Researcher: The target is the DUF3081 domain-containing protein, possibly only one domain of it.

Target: MKNEIDQRLVLDAYEKIHRHGEAKQGRHELDGIQAYTDHDGYTVFLEGHNVKMTLEFHNKYRLDYDSEREFDTFIRKLKQISKDYETPGLERK

Starting antibody Fv, heavy then light chain: VH: EVQLEESGPELVRPGTSVKISCKASGYTSTYYYMGWVKQRPGHGFEWIGDIYPNIRFKTNNEKFRGKAILTADTSSSTAYMQLSSLTSEDSAVYFCARTAVDTNAIDYWGQGTSVTVSS VL: DIVLTQAAFSNPVTLGASASISCRSSKSLVSSSGTTYLYWYLQKPGQSPQLLIYQGSNRFSGAPDRFSGSGSGTDFTLRISRVEAEDVGVYYCAQVLDGTFTFGGGTKLEIK

Predicted complex (target, then binder):
Amino acid sequence: MKNEIDQRLVLDAYEKIHRHGEAKQGRHELDGIQAYTDHDGYTVFLEGHNVKMTLEFHNKYRLDYDSEREFDTFIRKLKQISKDYETPGLERK
Amino acid sequence: EVQLEESGPELVRPGTSVKISCKASGYTSTYYYMGWVKQRPGHGFEWIGDIYPNIRFKTNNEKFRGKAILTADTSSSTAYMQLSSLTSEDSAVYFCARTAVDTNAIDYWGQGTSVTVSS
Amino acid sequence: DIVLTQAAFSNPVTLGASASISCRSSKSLVSSSGTTYLYWYLQKPGQSPQLLIYQGSNRFSGAPDRFSGSGSGTDFTLRISRVEAEDVGVYYCAQVLDGTFTFGGGTKLEIK
Repeated sequence: MKNEIDQRLVLDAYEKIHRHGEAKQGRHELDGIQAYTDHDGYTVFLEGHNVKMTLEFHNKYRLDYDSEREFDTFIRKLKQISKDYETPGLERK
Repeated sequence: EVQLEESGPELVRPGTSVKISCKASGYTSTYYYMGWVKQRPGHGFEWIGDIYPNIRFKTNNEKFRGKAILTADTSSSTAYMQLSSLTSEDSAVYFCARTAVDTNAIDYWGQGTSVTVSS
Repeated sequence: DIVLTQAAFSNPVTLGASASISCRSSKSLVSSSGTTYLYWYLQKPGQSPQLLIYQGSNRFSGAPDRFSGSGSGTDFTLRISRVEAEDVGVYYCAQVLDGTFTFGGGTKLEIK
């Protein structure tokens, strides 16, 4: 299961939730997924559909979920967010 | 072409702080971390940490927690590292380094910033 | 912490010959996904490092095709065919398996 997750997808979805999502008590929420960090910004969390993803660094993450169906739903939602929203970035025009 | 241009050499006294910069150009930042690597003669390379600039997501070597503070200004495409409480052990060349998210390879390095801490 | 060990000097080689540089890791650098997180860098005198090989054996597009990487989970080799004078420098292996980079001590390539 972990090998099915492209870190680029995760970061892209996080950015889009953070930028386009509704701010709620230190979290941003978009399309049923919440995005937030720990106090220092070293750990990133994505949470929704009874799945919690903890992203730490450089292709290292942890997943907490009860069923493969919930996991599949979560991943499909991340892919949908990545597709439906524009990418922000540090770039030259 | 990808370019990472670092700020110039620093000569500083013990106990002070220094902030060095790395201006990035020639690429889209979406899938790249910006990091910093220390090189001292006889000690090789030590990775300090990196930042994913748009969301302040950071990783760092615990050895440098409290010593180095990484920040970024996306409007100017510039990453910063501040070193505090300088000692002679901080005298080194510091490279900014771009890391590709998908490969975790450091694929481009700045020219290096020499920091010299002397009394 | 993951420790990468390199000899400080390569065996001296003549121009046009092949050279090999070894790197040993204190633990396997193969992730649960099967990806090898071993990288090779060259620092020429007075220059910034440059990437040669990523993820064990993949040659970076900016590296000459005479460079190749091989190895297992703990023992890695960088091979340089047809060594040129411009290949002089220090070769470093690096790893990022746990998300924290560490570097080998570097191996200086010597030409007879």

Modeller: Every structure here is a computed model, and every verdict on binding comes from scoring the modelled interface, not from a measurement. Numbering runs sequentially along each chain; H: and L: mark the antibody's chains, and the target's residues carry no prefix.

Researcher: Start with H:Y52→E, in CDR-H2. In the starting design, the tyrosine lies against target L11 and hydrogen-bonds to target E15. Is this mutant predicted to strengthen or weaken binding?

Modeller: Predicted to weaken it, so the starting design remains the running best. The model gives no reliable placement for the new glutamate. A likely reason is that it gives up the ring that covers L11 and brings a negative charge towards E15, which is also negative.

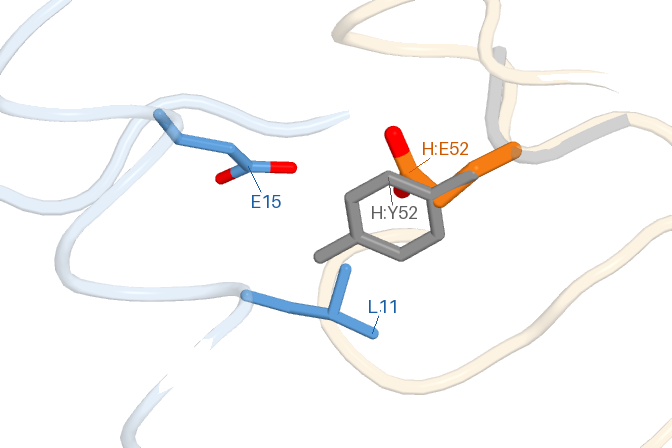
Close-up of H:Y52→E laid onto the earlier design's pose, with the old side chain in gray, the new one in orange and target residues L11 and E15 in blue. Each close-up shows one of several predicted models, with close polar atoms joined by dashes; the description keeps to bonds found in a majority of the models.

Researcher: Next, H:T30→D in CDR-H1. The threonine touches target T87, and its side chain hydrogen-bonds to the backbone of P88. Does the mutant hold on to the target more tightly?

Modeller: Seemingly not; its predicted grip stays similar, and the running best is unchanged. The aspartate loses both of those contacts and sits near E15, a like charge. That ought to be unfavorable, so the contacts don't explain why the prediction barely moves. Perhaps this edge of the interface contributes little.

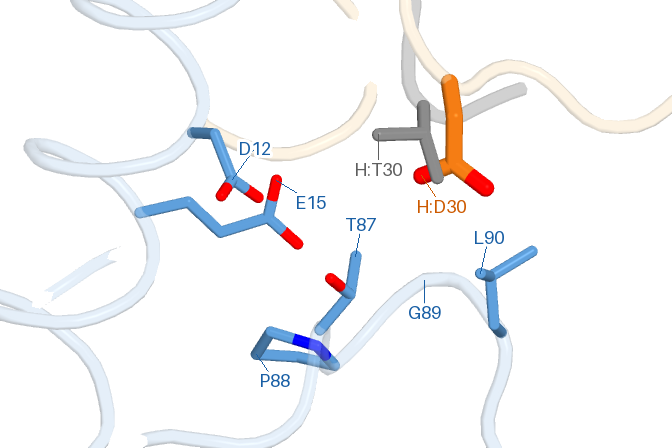
Close-up of H:T30→D beside target residues D12, E15, T87, P88, G89 and L90.

Researcher: Now three substitutions together: H:T30→Q/H:I55→F/L:V96→A. H:T30 has the contacts just described. H:I55, in CDR-H2, rests on target Y14 and E15, and L:V96, in CDR-L3, rests on target H58. Gain, loss or no change in predicted binding?

Modeller: A large predicted loss; the running best stands. None of the three new side chains is placed with confidence, so the blame can't be divided. One plausible contributor is alanine at L:96, which is smaller than valine and leaves less nonpolar surface against H58.

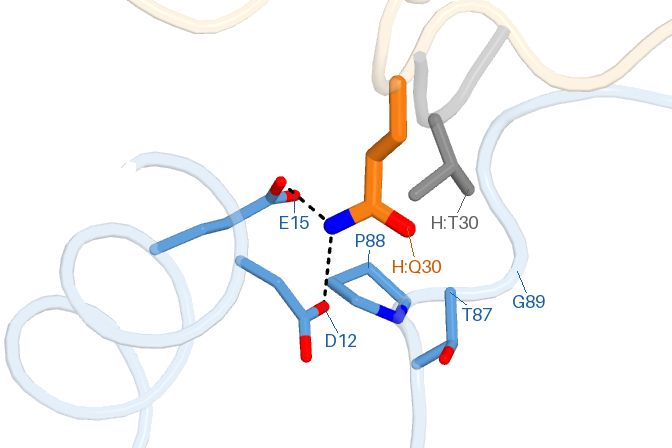
Close-up of H:T30→Q, one of three substitutions in this mutant, near target residues D12, E15, T87, P88 and G89.

Researcher: Another triple: H:Y31→W/H:D50→G/L:G99→Y. H:Y31, in CDR-H1, lies on target R8. H:D50, in CDR-H2, hydrogen-bonds to target H58. L:G99, in CDR-L3, only grazes target F57 and H58. Is this predicted to be a gain-of-affinity mutant?

Modeller: No, predicted affinity falls, and the running best is kept. The tryptophan still covers R8. The new L:Y99 hydrogen-bonds to E56, lies against E56 and K60, and its backbone bonds to H58. Glycine at H:50, however, has no side chain to bond H58, and H:N104 loses its own hydrogen bond there. Those losses may outweigh the new contacts, though the mutant doesn't show which substitution matters most.

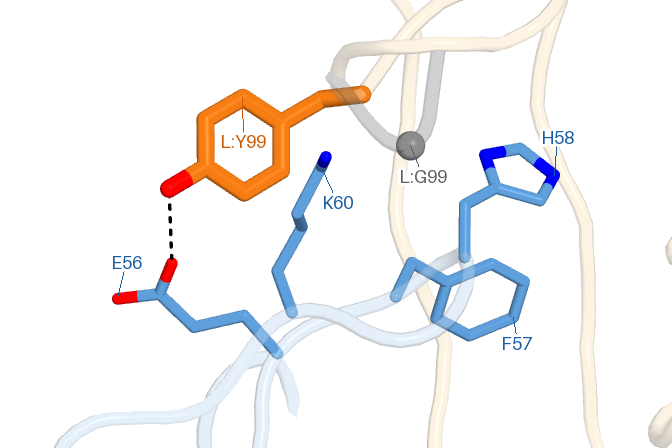
Close-up of L:G99→Y, one of three substitutions in this mutant, with target residues E56, F57, H58 and K60.

Researcher: Consider H:Y33→R/H:F57→P/H:V101→P. H:Y33, in CDR-H1, hydrogen-bonds to target Q7 and packs against H58. H:F57, in CDR-H2, spreads over target L11, Y42, V44, L55, E56 and F57. H:V101, in CDR-H3, touches Q7, R8 and L11. Is binding predicted to strengthen or weaken?

Modeller: Predicted to weaken greatly, so nothing carries forward. The new residues have no dependable modelled positions. Two prolines, which restrict the backbone, enter contact loops at once, and that may disturb their shape. The separate effects remain unknown.

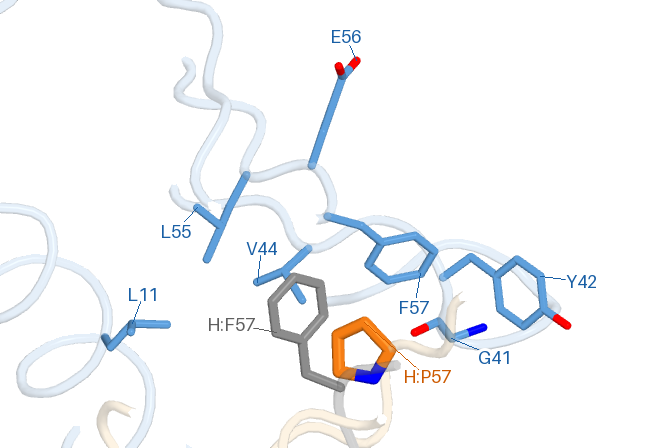
Close-up of H:F57→P, one of three substitutions in this mutant, with target residues L11, G41, Y42, V44, L55, E56 and F57.

Researcher: On the light chain, take L:S33→L/L:Y37→H/L:G99→N. In CDR-L1, L:S33 has no lasting target contact and L:Y37 hydrogen-bonds to target N59. L:G99, in CDR-L3, is still only at the margin of F57 and H58. Does this mutant hold on more tightly?

Modeller: Seemingly not; its predicted grip loosens, and the running best stays put. The modelled placement of all three is uncertain. Losing the tyrosine's bond to N59 could contribute, but the mutant can't separate that from the other two changes.

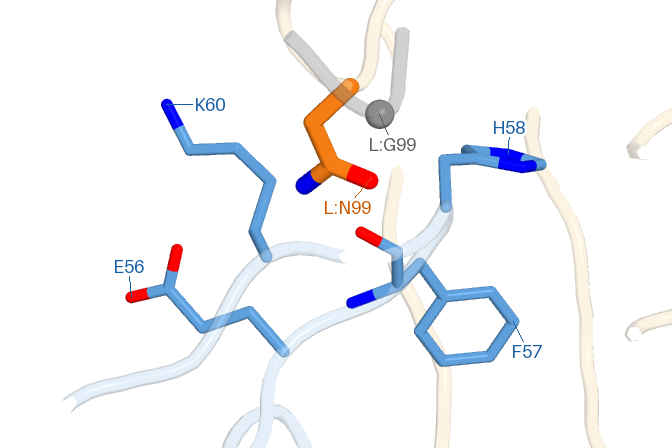
Close-up of L:G99→N, one of three substitutions in this mutant, near target residues E56, F57, H58 and K60.

Researcher: Return to H:F57 in CDR-H2, with its broad contact over target L11, Y42, V44, L55, E56 and F57, and try H:F57→L alone. Gain, loss or no change in predicted binding?

Modeller: A predicted gain, and H:L57 enters the running best. The leucine itself touches less, just V44 and F57. Elsewhere, H:W47 now packs on H58, L:Y37 hydrogen-bonds to E4, and the backbone of L:G99 bonds to H58, while H:N104 loses its bond to H58. Leucine keeps the nonpolar character this patch seems to suit, but the contacts alone don't fully explain the improvement.

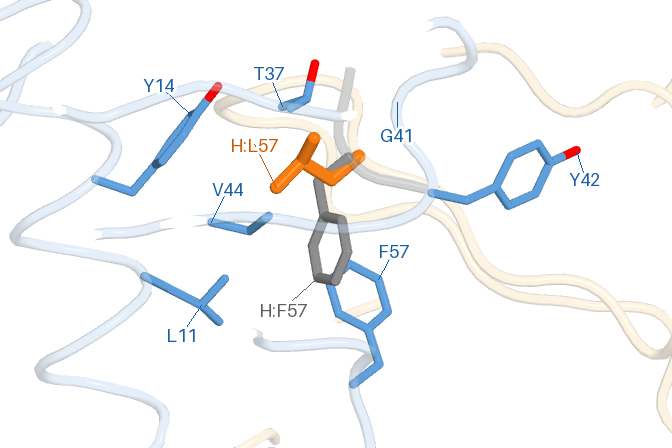
Close-up of H:F57→L with target residues L11, Y14, T37, G41, Y42, V44 and F57.

Researcher: With H:L57 in place, what about its neighbor, H:R56→G? The arginine has no steady contact with the target. Is this predicted to be a gain-of-affinity substitution?

Modeller: No, predicted affinity is essentially unchanged, and the running best keeps H:R56. The glycine touches nothing on the target either, which fits the flat result. One contact elsewhere, H:Y52 against target F57, disappears without visible cost.

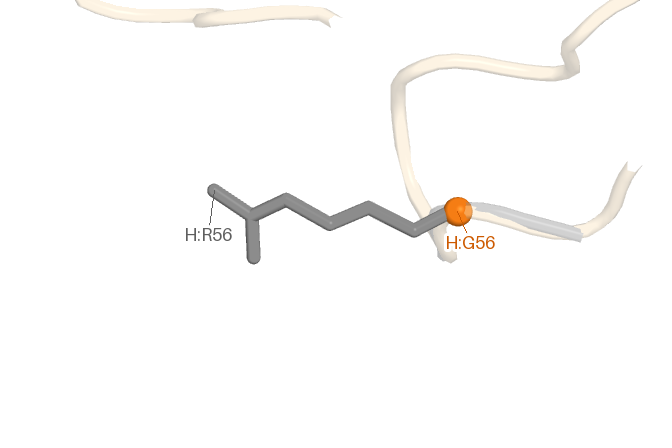
Close-up of H:R56→G, where no target residue is close enough to be drawn.

Researcher: H:A100→S is in CDR-H3, and the alanine also lacks a steady target contact. Is the mutant predicted to strengthen or weaken binding?

Modeller: Neither; predicted binding stays about the same, and the alanine is retained. The serine makes no steady contact of its own. H:Y52 loses its packing on F57 and L:Y37 its packing on N59, yet the prediction hardly shifts. A small polar group that doesn't meet the target probably has little to offer.

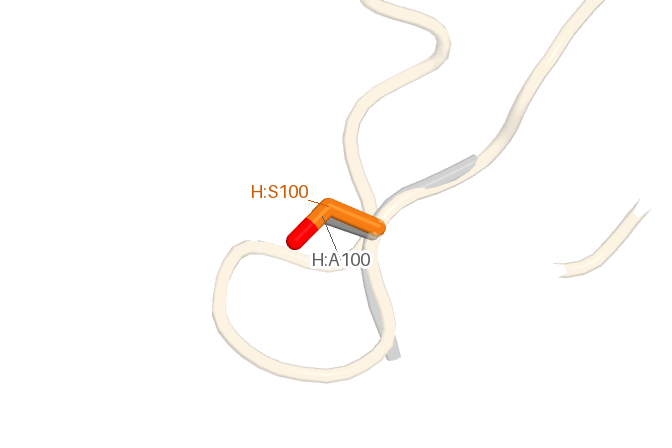
Close-up of H:A100→S, where no target residue is close enough to be drawn.

Researcher: Now H:Y31→D/H:Y33→S/H:D50→Q. In the running best, H:Y31 lies on target R8. H:Y33 hydrogen-bonds to Q7 and packs on F57 and H58. H:D50 packs on F57 and H58 and hydrogen-bonds to H58. Does this mutant hold the target more tightly?

Modeller: Seemingly not; its predicted grip loosens greatly. The running best is unchanged, and the new side chains can't be placed reliably. Serine at H:33 offers far less nonpolar surface to target F57 than tyrosine does, which may be part of the problem. The other two changes could matter as much.

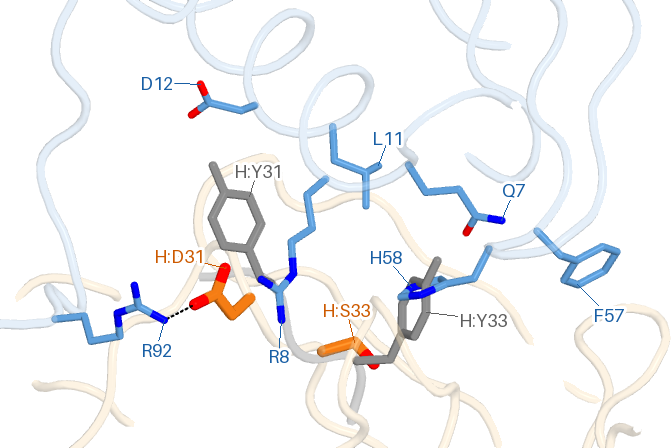
Close-up of H:Y31→D and H:Y33→S, two of three substitutions in this mutant, with target residues Q7, R8, L11, D12, F57, H58 and R92.

Researcher: Try H:Y52→P/H:L57→V/L:G99→Y. H:Y52 packs on target L11 and F57, H:L57 on V44 and F57, and the backbone of L:G99 hydrogen-bonds to H58. Gain, loss or no change in predicted binding?

Modeller: A large predicted loss, so H:Y52, H:L57 and L:G99 all stay. No new side chain has a trustworthy position. Proline at H:52 removes the tyrosine ring from L11 and F57, a plausible source of harm. Whether valine at H:57 hurts by itself is left open.

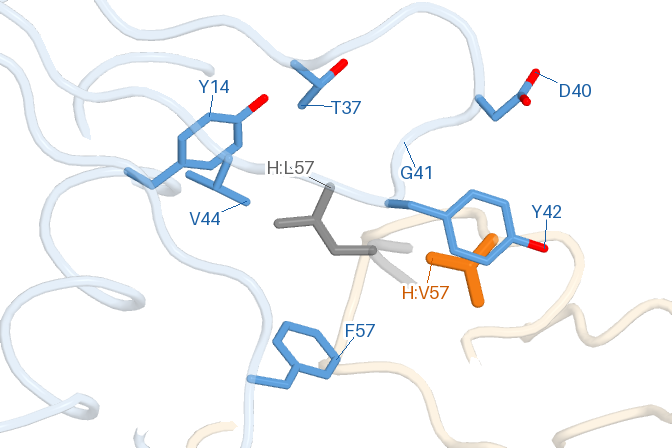
Close-up of H:L57→V, one of three substitutions in this mutant, laid onto the earlier design's pose with target residues Y14, T37, D40, G41, Y42, V44 and F57.

Researcher: A single substitution in CDR-L3: L:V96→G. The valine packs on target H58. Is it predicted to be a gain-of-affinity substitution?

Modeller: No, it reduces predicted affinity, and the valine stays in the running best. Glycine has no side chain to cover H58 and comes only marginally near N59. H:W47 also leaves H58, H:Y52 leaves F57, and the L:G99 backbone bond to H58 is lost. H:N104 regains a hydrogen bond to H58, apparently not enough to compensate for the missing nonpolar contact.

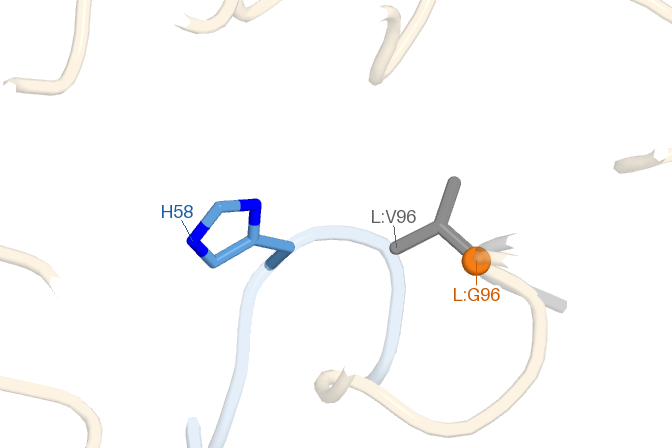
Close-up of L:V96→G with target residue H58.

Researcher: Next, H:Y31→H/H:D50→S/H:R56→G. H:Y31 rests on target R8. H:D50 packs on F57 and H58 and hydrogen-bonds to H58. H:R56 still touches nothing steadily. Is binding predicted to strengthen or weaken?

Modeller: Predicted to strengthen, and all three substitutions join H:L57 in the running best. H:H31 keeps R8 and adds contact with D12, including a hydrogen bond. H:S50 keeps the bond to H58 and the packing on F57. H:N104 regains its bond to H58, while the L:G99 backbone bond goes. H:G56 makes no steady contact and is neutral when tested alone, so the benefit more likely comes from H:31, H:50 or both. The new bond to D12 is a reasonable candidate.

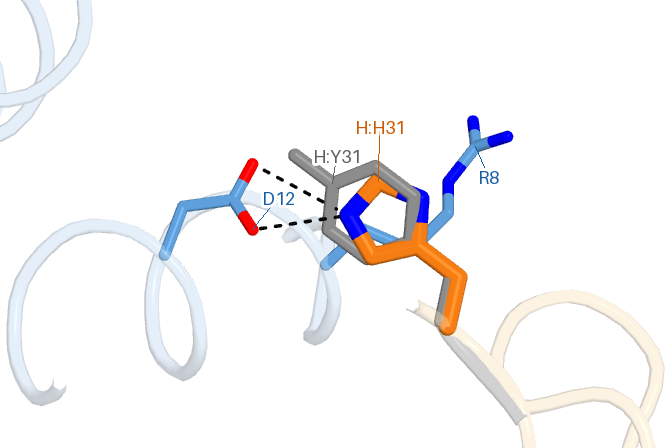
Close-up of H:Y31→H, one of three substitutions in this mutant, with target residues R8 and D12.

Researcher: What if two of those are reversed and a third position changes: H:H31→Y/H:S50→D/H:T99→I? H:H31 contacts R8 and D12, with a hydrogen bond to D12. H:S50 packs on F57 and bonds to H58. H:T99, in CDR-H3, packs on H58. Does this mutant hold on more tightly?

Modeller: Seemingly not; its predicted grip loosens, and the running best keeps H:H31, H:S50 and H:T99. H:Y31 covers R8 but loses D12. H:D50 preserves both of the serine's contacts, and H:I99 still packs on H58. H:Y33 also loses a hydrogen bond to the H58 backbone. The lost bond to D12 is a likely factor, but the isoleucine prevents a clean comparison.

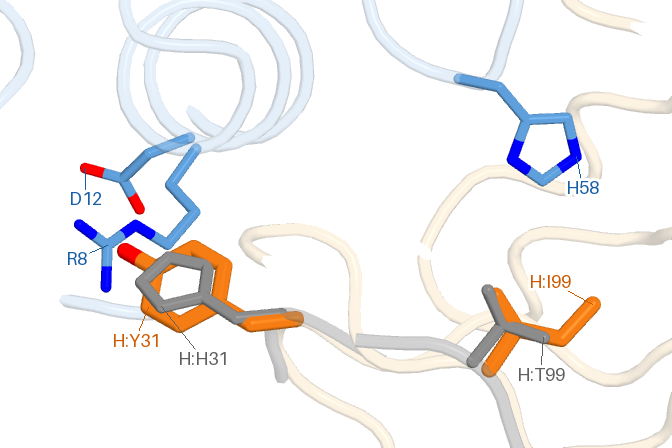
Close-up of H:H31→Y and H:T99→I, two of three substitutions in this mutant, with target residues R8, D12 and H58.

Researcher: Then H:Y52→N/H:K58→E/H:V101→S. H:Y52 packs on target L11 and F57, H:K58, in CDR-H2, on Y42, and H:V101 on Q7, R8 and L11. Gain, loss or no change in predicted binding?

Modeller: A large predicted loss; the running best is untouched. None of the replacements settles into a confident position. Asparagine and serine are smaller and more polar than the tyrosine and valine they replace, so the nonpolar cover over L11 probably shrinks. The lysine's charge reversal may add to this, but its share can't be isolated.

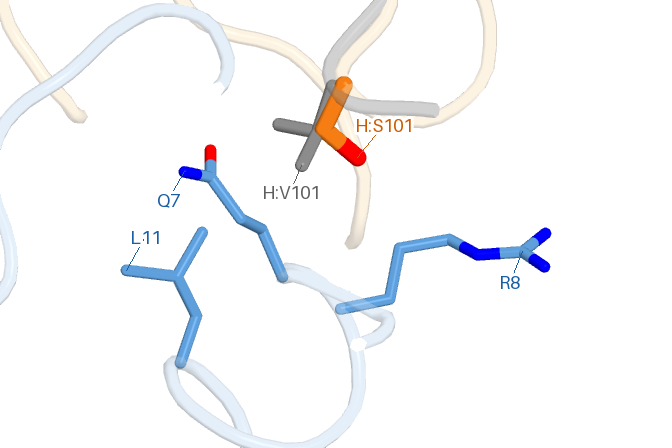
Close-up of H:V101→S, one of three substitutions in this mutant, laid onto the earlier design's pose with target residues Q7, R8 and L11.

Researcher: Now H:Y33→L alone. The tyrosine hydrogen-bonds to target Q7 and to the backbone of H58, and packs on F57 and H58. Is this predicted to be a gain-of-affinity substitution?

Modeller: Yes, predicted affinity improves, and H:L33 joins the running best. The leucine packs on F57 but gives up the tyrosine's hydrogen bonds and its contact with H58. H:S50 also stops packing on F57. In return, H:L57 reaches Y42 and T43, and the side chain of H:K58 hydrogen-bonds to the D40 backbone. A nonpolar side chain suits F57, and the added contacts nearby may help, though the contact changes don't settle the cause.

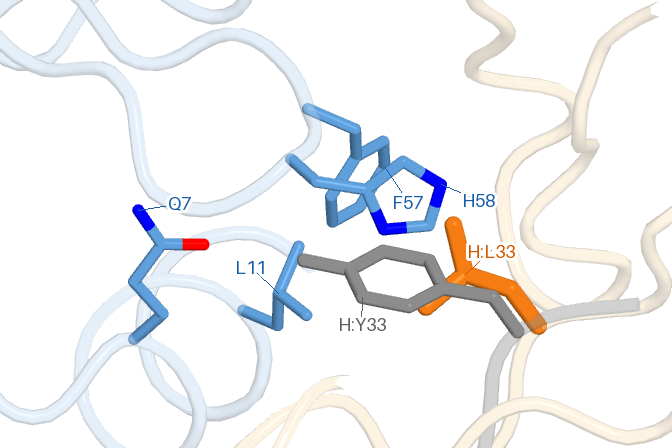
Close-up of H:Y33→L with target residues Q7, L11, F57 and H58.

Researcher: Which design stands at the end?

Modeller: The last running best, which carries H:Y31→H, H:Y33→L, H:D50→S, H:R56→G and H:F57→L, with the light chain unchanged. It is predicted to bind far better than the starting design, and confidence in its modelled interface is moderate.

Final design, heavy then light chain: VH: EVQLEESGPELVRPGTSVKISCKASGYTSTHYLMGWVKQRPGHGFEWIGSIYPNIGLKTNNEKFRGKAILTADTSSSTAYMQLSSLTSEDSAVYFCARTAVDTNAIDYWGQGTSVTVSS VL: DIVLTQAAFSNPVTLGASASISCRSSKSLVSSSGTTYLYWYLQKPGQSPQLLIYQGSNRFSGAPDRFSGSGSGTDFTLRISRVEAEDVGVYYCAQVLDGTFTFGGGTKLEIK

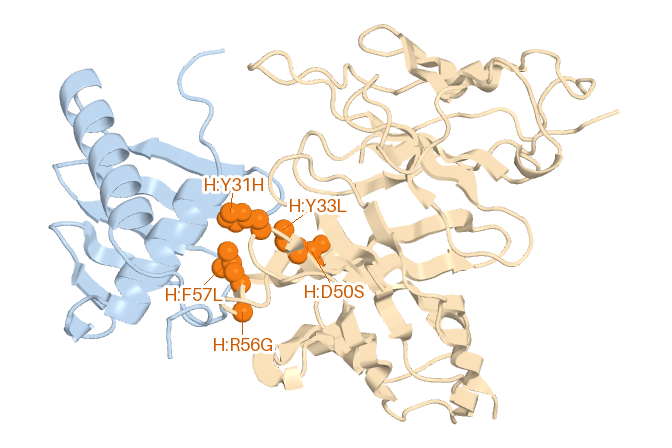
The whole final complex, with the target in pale blue, the binder in pale orange and the side chains that differ from the start as orange spheres.

Researcher: So what does this target want from a binder?

Modeller: The predictions favor a nonpolar center with well-placed polar contacts around it.

At H:57, leucine is favored over phenylalanine, facing Y42, T43, V44 and F57. Proline and valine appear there only in mutants with large predicted losses, alongside other changes. At H:33, leucine against F57 is favored over tyrosine; arginine and serine occur only in poor combinations. Keep tyrosine at H:52, over L11 and F57: glutamate alone weakens predicted binding, and proline and asparagine sit in failing triples. Keep valine at L:96 against H58, since glycine alone is predicted to hurt. Valine at H:101, near L11, also looks worth keeping, although proline and serine are tested there only in company.

For polar contacts, histidine at H:31 can reach D12 as well as R8, and serine at H:50 can bond to H58. Their benefit is predicted for the pair, not for either alone. H:D102 forms a salt bridge with R8, and H:N54 bonds to E15; neither is tested by substitution, so keeping them is simply the cautious choice.

H:56 and H:100 look tolerant, as does aspartate at H:30. Avoid trimming the nonpolar contacts, placing a negative charge at H:52 near E15, or assuming that more contacts mean better binding: tyrosine at L:99 gains several, yet both mutants carrying it are predicted to be weaker.